Substitutions in a minibinder against a bacterial ricin B lectin domain

The target was a ricin B lectin domain-containing protein from Gammaproteobacteria, and the binder was a helical minibinder of 71 residues.

Target sequence: MFHKMIIAIALFGSAQALSQPTSPQYLQLKDRLDRPSDGYCLDVVGSGKHIRLDMPLTAHNCKGPQVYADEVVQYRSDQSLYFPAYDGCVTAMGINDKALSGNALMLKPCGVEQPFLNAKKFQKFEFNTKGQVKLVGSQLCLVSGAESHTTYSLAHRWRSLFLLPCAEAKIEHSVWSLVPAGYNK

Starting binder sequence: DEDEEEVDKLAKKVRDKGTSKIAEDILKSLKRILNDDGEVDEDDKPPVEPLKKMLLKQYIRMLKIELKEME

A model of the two together, with the target as the first chain:
Amino acid sequence: MFHKMIIAIALFGSAQALSQPTSPQYLQLKDRLDRPSDGYCLDVVGSGKHIRLDMPLTAHNCKGPQVYADEVVQYRSDQSLYFPAYDGCVTAMGINDKALSGNALMLKPCGVEQPFLNAKKFQKFEFNTKGQVKLVGSQLCLVSGAESHTTYSLAHRWRSLFLLPCAEAKIEHSVWSLVPAGYNK
Amino acid sequence: DEDEEEVDKLAKKVRDKGTSKIAEDILKSLKRILNDDGEVDEDDKPPVEPLKKMLLKQYIRMLKIELKEME
Repeated sequence: MFHKMIIAIALFGSAQALSQPTSPQYLQLKDRLDRPSDGYCLDVVGSGKHIRLDMPLTAHNCKGPQVYADEVVQYRSDQSLYFPAYDGCVTAMGINDKALSGNALMLKPCGVEQPFLNAKKFQKFEFNTKGQVKLVGSQLCLVSGAESHTTYSLAHRWRSLFLLPCAEAKIEHSVWSLVPAGYNK
Repeated sequence: DEDEEEVDKLAKKVRDKGTSKIAEDILKSLKRILNDDGEVDEDDKPPVEPLKKMLLKQYIRMLKIELKEME
């Protein structure tokens, strides 16, 4: 070990980093696809006072360099994908205690029973051994659509987001990881 | 329009088969989506129209499933 460099290296990894709260995270598609510089992240449509919690979640190019609350998500110990800015959980859509393949995902109140929403079966996710995000108690995995679309701005792209059987989901569209918000900077 | 006509037909079926709280709530969501003409700040967001069509398709599918189970 270079004895002078040990002291300098330790400063960058100070104990404060080990004791700090978890930094804000995005859920990013592992394959960057047609966005090599920023990739795709789970995203709530809109921003600020124009947020649209009543629209489906999408895969949007990951936002940066600052932290954007509409992509900040926490994977909690109860297996929920929680958006702290909106106090809402990623929710599979379905009926009769079954999520439906091909259905979009919505942001809904966490754990709150509603007429056709079974929060226990529709708001819990786990990463399988491939790194796919699976709805617990099902064989359905979170998938970004194969088609890339422009927004109003040509600089931004989005893809649909829905559930498919995990065995039918292509790896490049269905493997996700939690990354630091603003990661692409 | 075509989606409004489909929803009207399904609403009649909900009425004819009696009350199902699940079917009524799905229908309420369908009507809200049909009447939504609000806009999203579009500079870096997907257009609202394809998202509304995705919602309509999924809720219509869910309502049809619920109505079959009432038969």

The site combined strands and loops. Target Val45, Met55, Pro56 and Trp158 offered one hydrophobic patch, and Met93, Ile95, Leu100 and Phe116 another, with polar residues such as His50, Arg52 and Asp54 alongside. The starting binder laid helix 3 across both patches, touched Phe116 with helix 2, and approached Arg52 with the loop between those helices.

All structures and outcomes here came from computation, and no affinity was measured. Each variant carried one substitution and was compared with the parent, the best design up to that point.

1. Changing Met62 to Arg, in binder helix 3, gave a large predicted loss. The methionine had packed against target Phe116, whereas the arginine variant could not be placed on the target with confidence. That left no contacts to interpret, but a charged guanidinium group was probably a poor substitute for a nonpolar side chain on this hydrophobic patch. Met62 was kept.

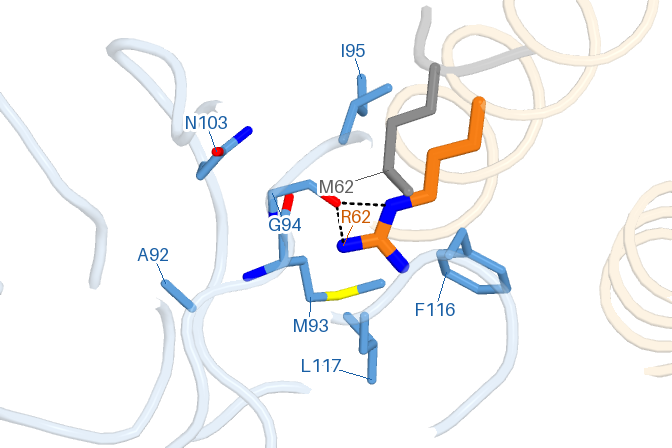
Binder Met62 to Arg near target Met93, Ile95 and Phe116, with the old side chain in gray, the new one in orange and target residues in blue. In every panel, a dashed line is a polar contact in that particular model; the text follows the consensus of the predictions, so the two can differ.

2. Gly38 to Lys, in the binder's loop, was expected to enhance affinity. Glycine had only grazed target Arg52, while lysine packed against it, and binder Leu51 picked up a contact with target Thr58. Two positive residues make an unlikely pair, but the methylene groups of lysine can lie along an arginine while the charged tip points elsewhere, which may explain the gain. This variant became the parent.

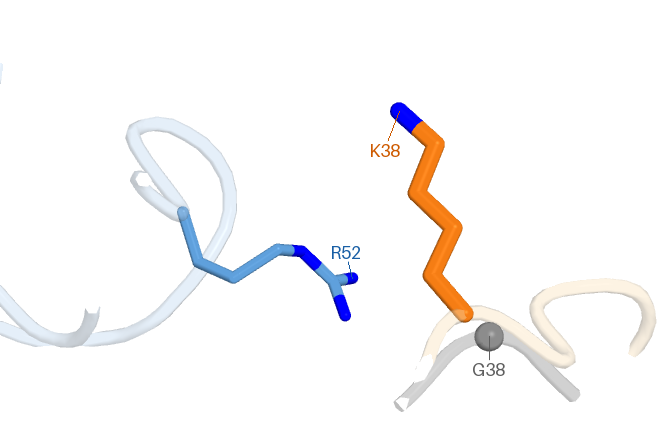
Binder Gly38 to Lys beside target Arg52.

3. Replacing Asp44 with Tyr, early in helix 3, left the prediction about the same. The aspartate had formed a salt bridge with target Lys63, packed on His156 and hydrogen-bonded through its backbone to His60. Tyrosine instead lay against target His50, and binder Pro47 lost its contact with target Tyr152. The new aromatic contact may have offset the losses, or the old contacts may have counted for little. Asp44 stayed.

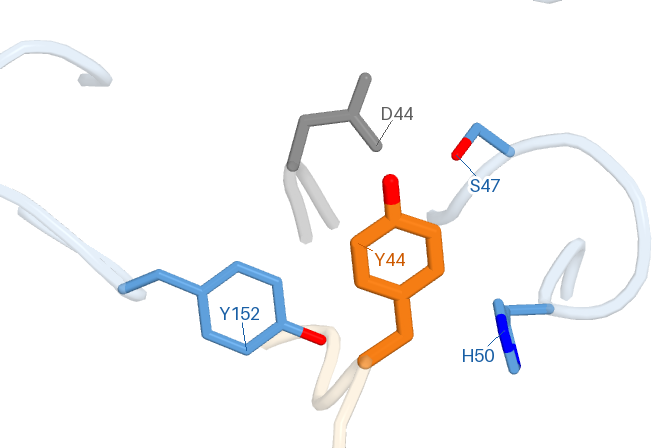
Binder Asp44 to Tyr near target Ser47, His50 and Tyr152, with the old binder superposed on the new pose.

4. Ser29 to Glu, in helix 2, came out ahead in the prediction. Serine had scarcely reached target Phe116, and glutamate packed against the ring. No salt bridge appeared, so the benefit plausibly came from the longer carbon stem, perhaps helped by glutamate's greater preference for a helix. Glu29 was carried forward with Lys38.

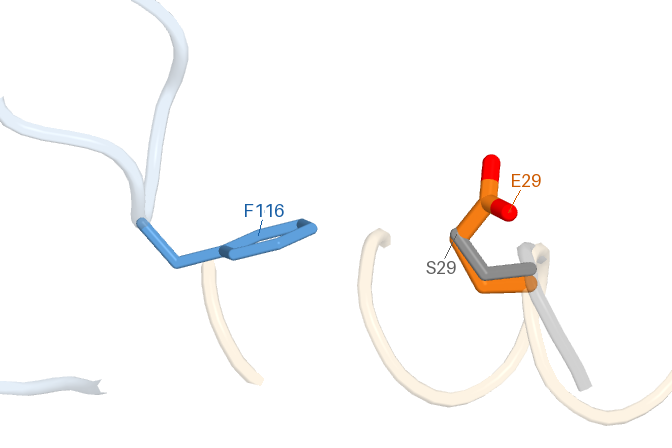
Binder Ser29 to Glu beside target Phe116.

5. Tyr59 to Val, in helix 3, was expected to reduce affinity sharply. Tyrosine had packed on both target Met93 and Phe116, while valine made no lasting contact. The surroundings shifted too: binder Asp25 left target Phe116, binder Arg32 lost its salt bridge to target Asp54, and binder Met54 moved from target Ser160 to Pro56. New contacts from binder Glu29 to target Lys108 and binder Leu55 to target Met93 did not compensate. Valine is hydrophobic, but it was apparently too short to fill the ring's place, and Tyr59 was retained.

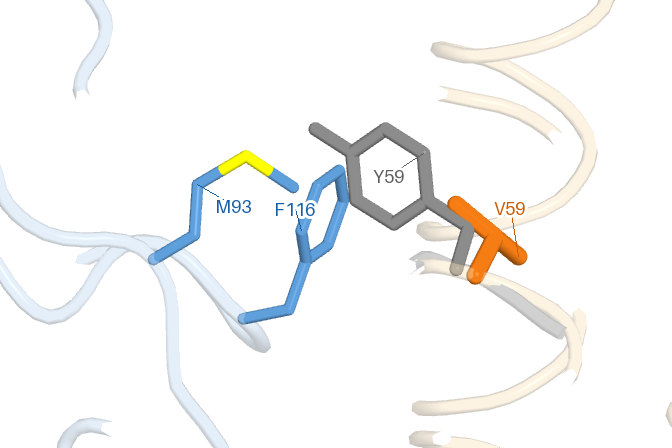
Binder Tyr59 to Val with target Met93 and Phe116.

6. Glu42 to Phe, at the start of helix 3, was predicted to be harmless, though no improvement. Glutamate had rested on target Tyr152, whereas phenylalanine rested on His50, and binder Leu55 gained a contact with target Met55. Trading one ring partner for another seemed to be an even exchange, and the parent kept Glu42.

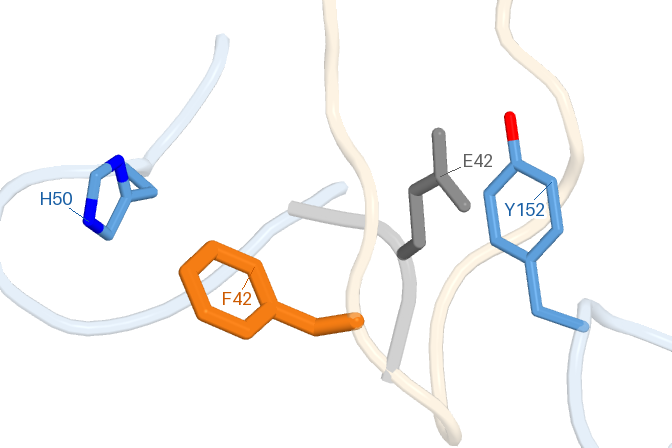
Binder Glu42 to Phe with target His50 and Tyr152.

7. With Asp41 changed to Thr in the loop, predicted affinity hardly moved. Aspartate had packed on target His50, and threonine had no consistent partner. Meanwhile the backbone of binder Val40 hydrogen-bonded to target Tyr152, and binder Asp44 formed a salt bridge with target Lys63. This stretch appeared able to settle in several comparable ways. The substitution was not kept.

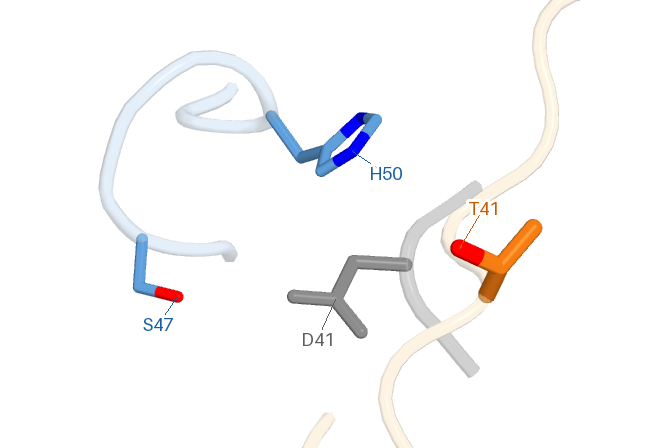
Binder Asp41 to Thr near target Ser47 and His50.

8. Asp43 to Ser, early in helix 3, came out level in the prediction. In this parent the aspartate only brushed target Thr151 and Ser153. Serine packed on target Tyr152 and hydrogen-bonded to Thr151 through its backbone, a kind of bond that needs no particular side chain. Binder Ile22 also gained contact with target Phe116, and binder Lys38 moved its charge away from target Arg52. These changes brought no net advantage, so Asp43 remained.

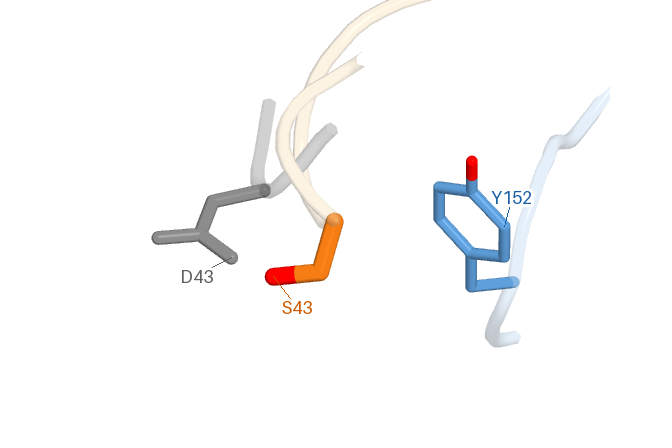
Binder Asp43 to Ser beside target Tyr152.

9. Pro47 to Lys, in helix 3, gave a predicted gain. Proline had packed on target Tyr152, whereas lysine lay against Val45 and Trp158. Binder Asp43 now hydrogen-bonded to target Thr151 and to the backbone of Tyr152 and Ser153. Some packing was lost, between binder Leu51 and target Val45 and Met55, and between binder Met54 and target Ser160. The lysine stem probably suited the tryptophan surface, and removing a proline may also have let this end of the helix seat differently, although the two effects could not be separated. Lys47 joined Glu29 and Lys38 in the parent.

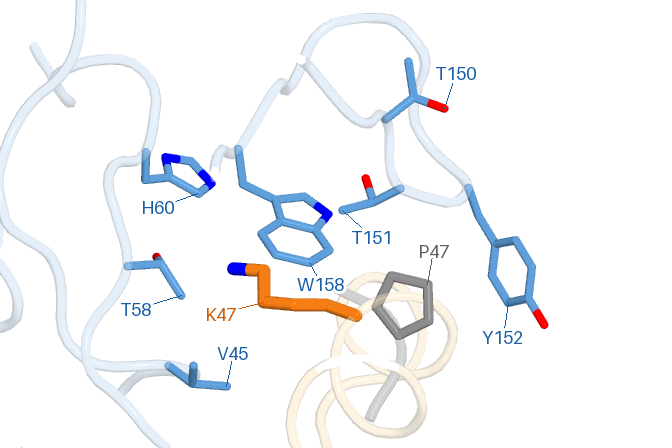
Binder Pro47 to Lys among target Val45, Thr58, Tyr152 and Trp158.

10. Arg32 to Ala, in helix 2, was neutral in the prediction. The salt bridge from arginine to target Asp54 disappeared, and alanine made no stable contact. Binder Lys47 shifted from target Val45 to Thr58, and binder Met62 lost touch with target Ile95. The bridge seemed to contribute little, as is common when water competes for both charges. The parent was unchanged.

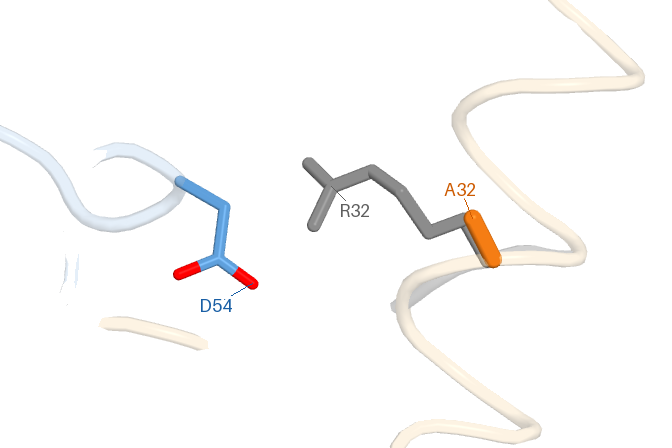
Binder Arg32 to Ala near target Asp54.

11. Substituting Pro50 with Ala in helix 3 brought neither a predicted gain nor a loss. Both residues packed on target Trp158, suggesting that a small nonpolar side chain sufficed. Binder Lys47 exchanged target Val45 for packing and a hydrogen bond with Thr58, binder Leu51 regained target Met55, and binder Asp41 lost a hydrogen bond to target His50. Removing a proline was therefore no general recipe for improvement, and Pro50 stayed.

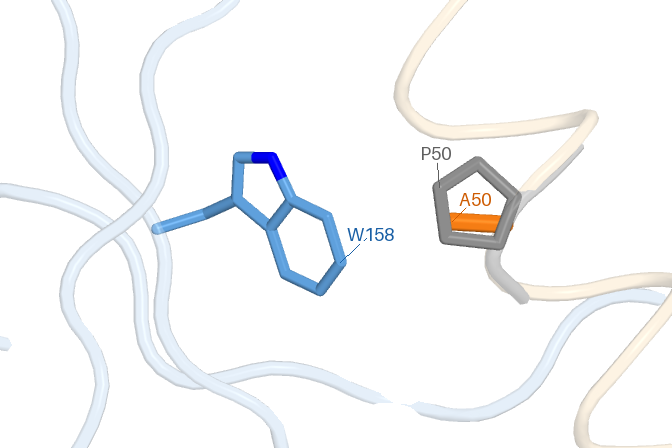
Binder Pro50 to Ala against target Trp158.

12. Leu51 to His, in helix 3, came out far behind in the prediction. Leucine had packed on target Pro56, Thr58 and Trp158. Histidine kept Trp158 but otherwise touched Val45 and Met55. In the binder's loop, Lys38 lost its packing on target Arg52 and its salt bridge to Asp54, and Asp41 lost its hydrogen bond to target His50. Further along the helix, binder Met54 gained target Trp158, and binder Gln58 and Met62 made new contacts with target Met93. Plenty of contact thus remained, but a flat, polar imidazole probably fitted this hydrophobic patch poorly and disturbed the binder's seating. Leu51 was kept.

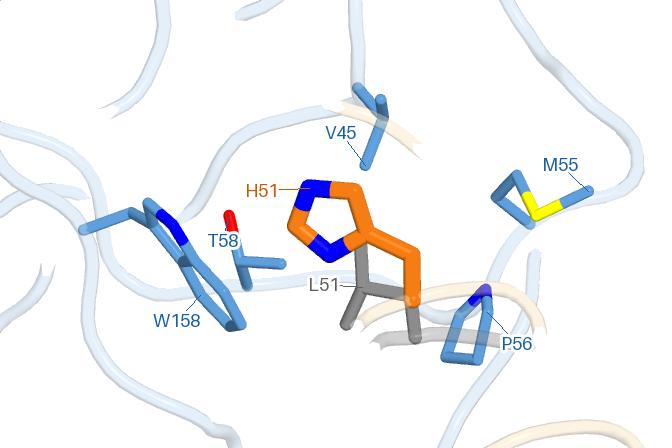
Binder Leu51 to His among target Val45, Met55, Pro56, Thr58 and Trp158.

13. Arg61 to Lys, late in helix 3, was expected to leave affinity about where it was. Both side chains hydrogen-bonded to the backbone of target Ser101, and lysine traded arginine's packing on Leu100 for a hydrogen bond to Asn103. The contacts from binder Asp41 to target His50 and binder Met62 to target Gly94 were weakened or lost. Either long hydrogen-bond donor appeared to serve, and the parent retained Arg61.

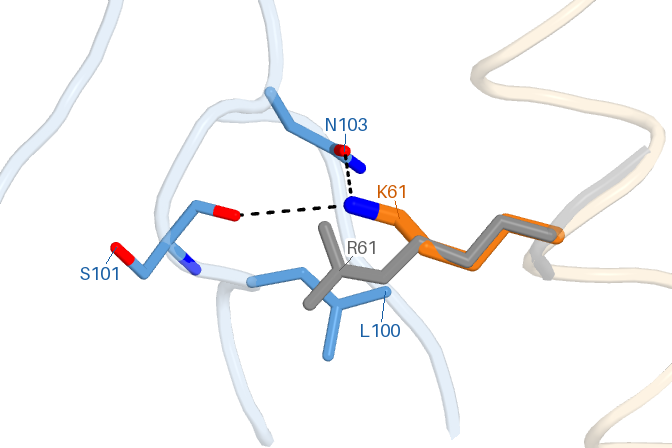
Binder Arg61 to Lys with target Leu100, Ser101 and Asn103.

14. Glu29 to Leu, in helix 2, drew even with the parent in the prediction. By this stage glutamate made only marginal contact with target Phe116, and leucine packed against it. The tie suggested that the earlier gain over serine had not required a negative charge, but might reflect the greater size or helix preference that glutamate and leucine share. Glu29 stayed.

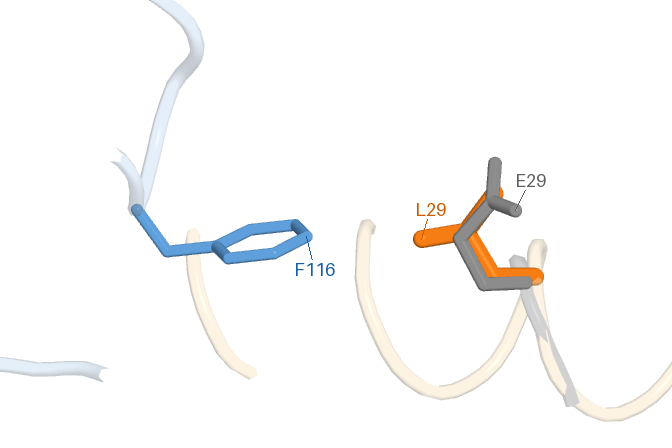
Binder Glu29 to Leu beside target Phe116.

15. Changing Arg32 to His in helix 2 was predicted to be harmless. Histidine gave up the salt bridge to target Asp54 and found no regular partner. Binder Lys47 moved from target Val45 to Thr58, binder Arg61 gained a hydrogen bond to target Asn103, and binder Asp41 lost its bond to target His50. As with alanine, the bridge looked dispensable, but there was no gain to carry forward.

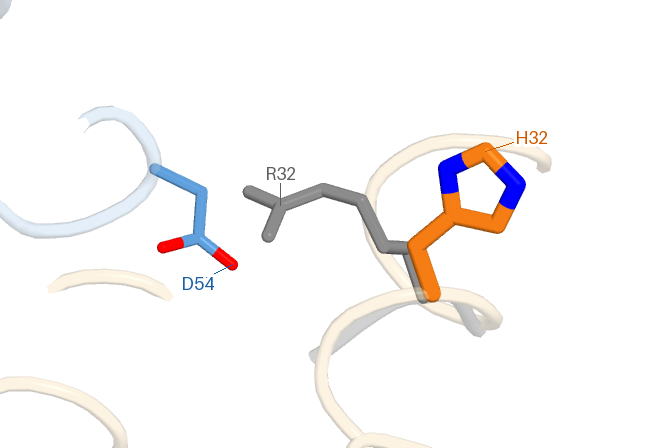
Binder Arg32 to His near target Asp54.

16. Glu39 to Asp, in the loop, made no appreciable difference to the prediction. Glutamate had packed on target His50, while the shorter aspartate only skimmed His50 and Arg52. With the charge preserved, the lost packing seemed to matter little. Glu39 was retained.

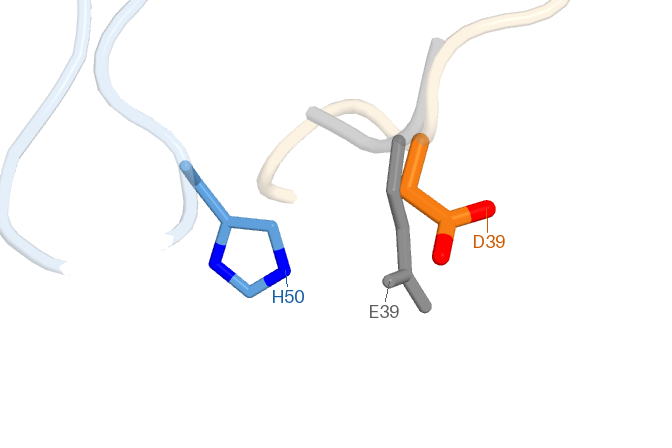
Binder Glu39 to Asp beside target His50.

17. Arg32 to Asn, in helix 2, also came out level in the prediction. The short, neutral amide did not hold on to target Asp54 or any other target residue. Binder Lys47 gained target Thr58 and binder Arg61 bonded to target Asn103, while binder Asp41 lost its hydrogen bond to target His50. These shifts resembled those with histidine and probably reflected minor play in the interface. The parent stood.

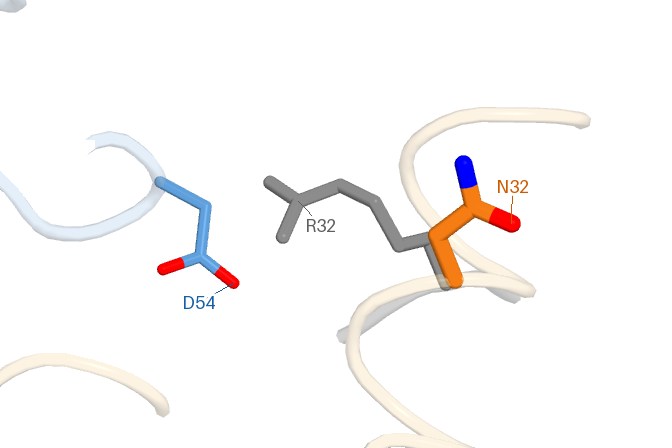
Binder Arg32 to Asn near target Asp54.

18. For Arg32 to Phe, in helix 2, the expected affinity was essentially unchanged. The ring made no persistent contact in place of the salt bridge to target Asp54. Binder Lys47 gained packing on target Thr58, and binder Asp41 again lost its hydrogen bond to target His50. Small, polar and aromatic replacements had all behaved alike, suggesting that this position added little to the interface. Arg32 was kept.

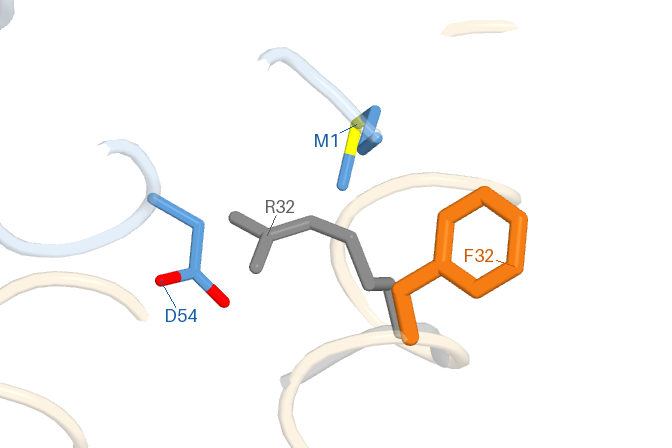
Binder Arg32 to Phe with target Met1 and Asp54.

The best design was the variant from trial 9, carrying Ser29 to Glu, Gly38 to Lys and Pro47 to Lys. It came out far ahead of the starting binder in the prediction, with a confidently modelled interface.

Final binder sequence: DEDEEEVDKLAKKVRDKGTSKIAEDILKELKRILNDDKEVDEDDKPKVEPLKKMLLKQYIRMLKIELKEME

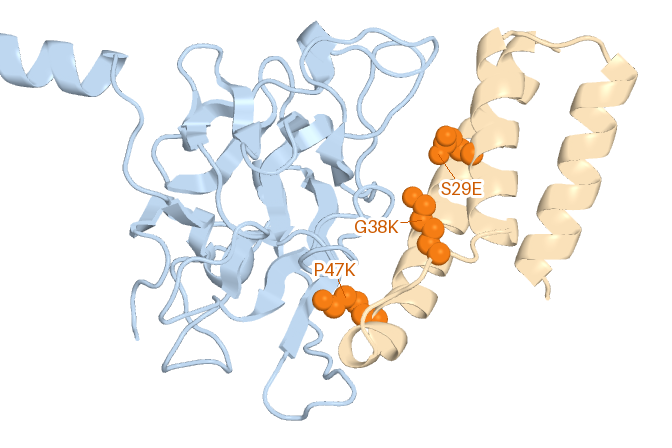
The whole final complex, with the target in pale blue, the binder in pale orange and the side chains that differ from the start as orange spheres.

Above all, the predictions favored well-fitted nonpolar packing from binder helix 3. The positions that appeared to carry the interface were Leu51, an aliphatic residue against target Pro56, Thr58 and Trp158; Tyr59, a large ring against target Met93 and Phe116; and Met62, a flexible hydrophobic residue against target Gly94, Ile95 and Phe116. The changes to avoid were a polar ring at 51, a short side chain at 59 and a positive charge at 62, though each lesson rested on a single replacement. Binder Leu55, Gln58 and Ile65 also contacted the target but were never varied.

Around that core, the predictions favored side chains with some reach: lysine at binder position 47 along target Val45 and Trp158, lysine at 38 beside target Arg52 and Asp54, and glutamate or leucine rather than serine at 29 near target Phe116. Proline or alanine served at binder position 50, and arginine or lysine at 61. Positions 32, 39 and 41 to 44 tolerated every substitution tried, so their salt bridges and hydrogen bonds seemed to matter less for predicted affinity than the fit against the two hydrophobic patches.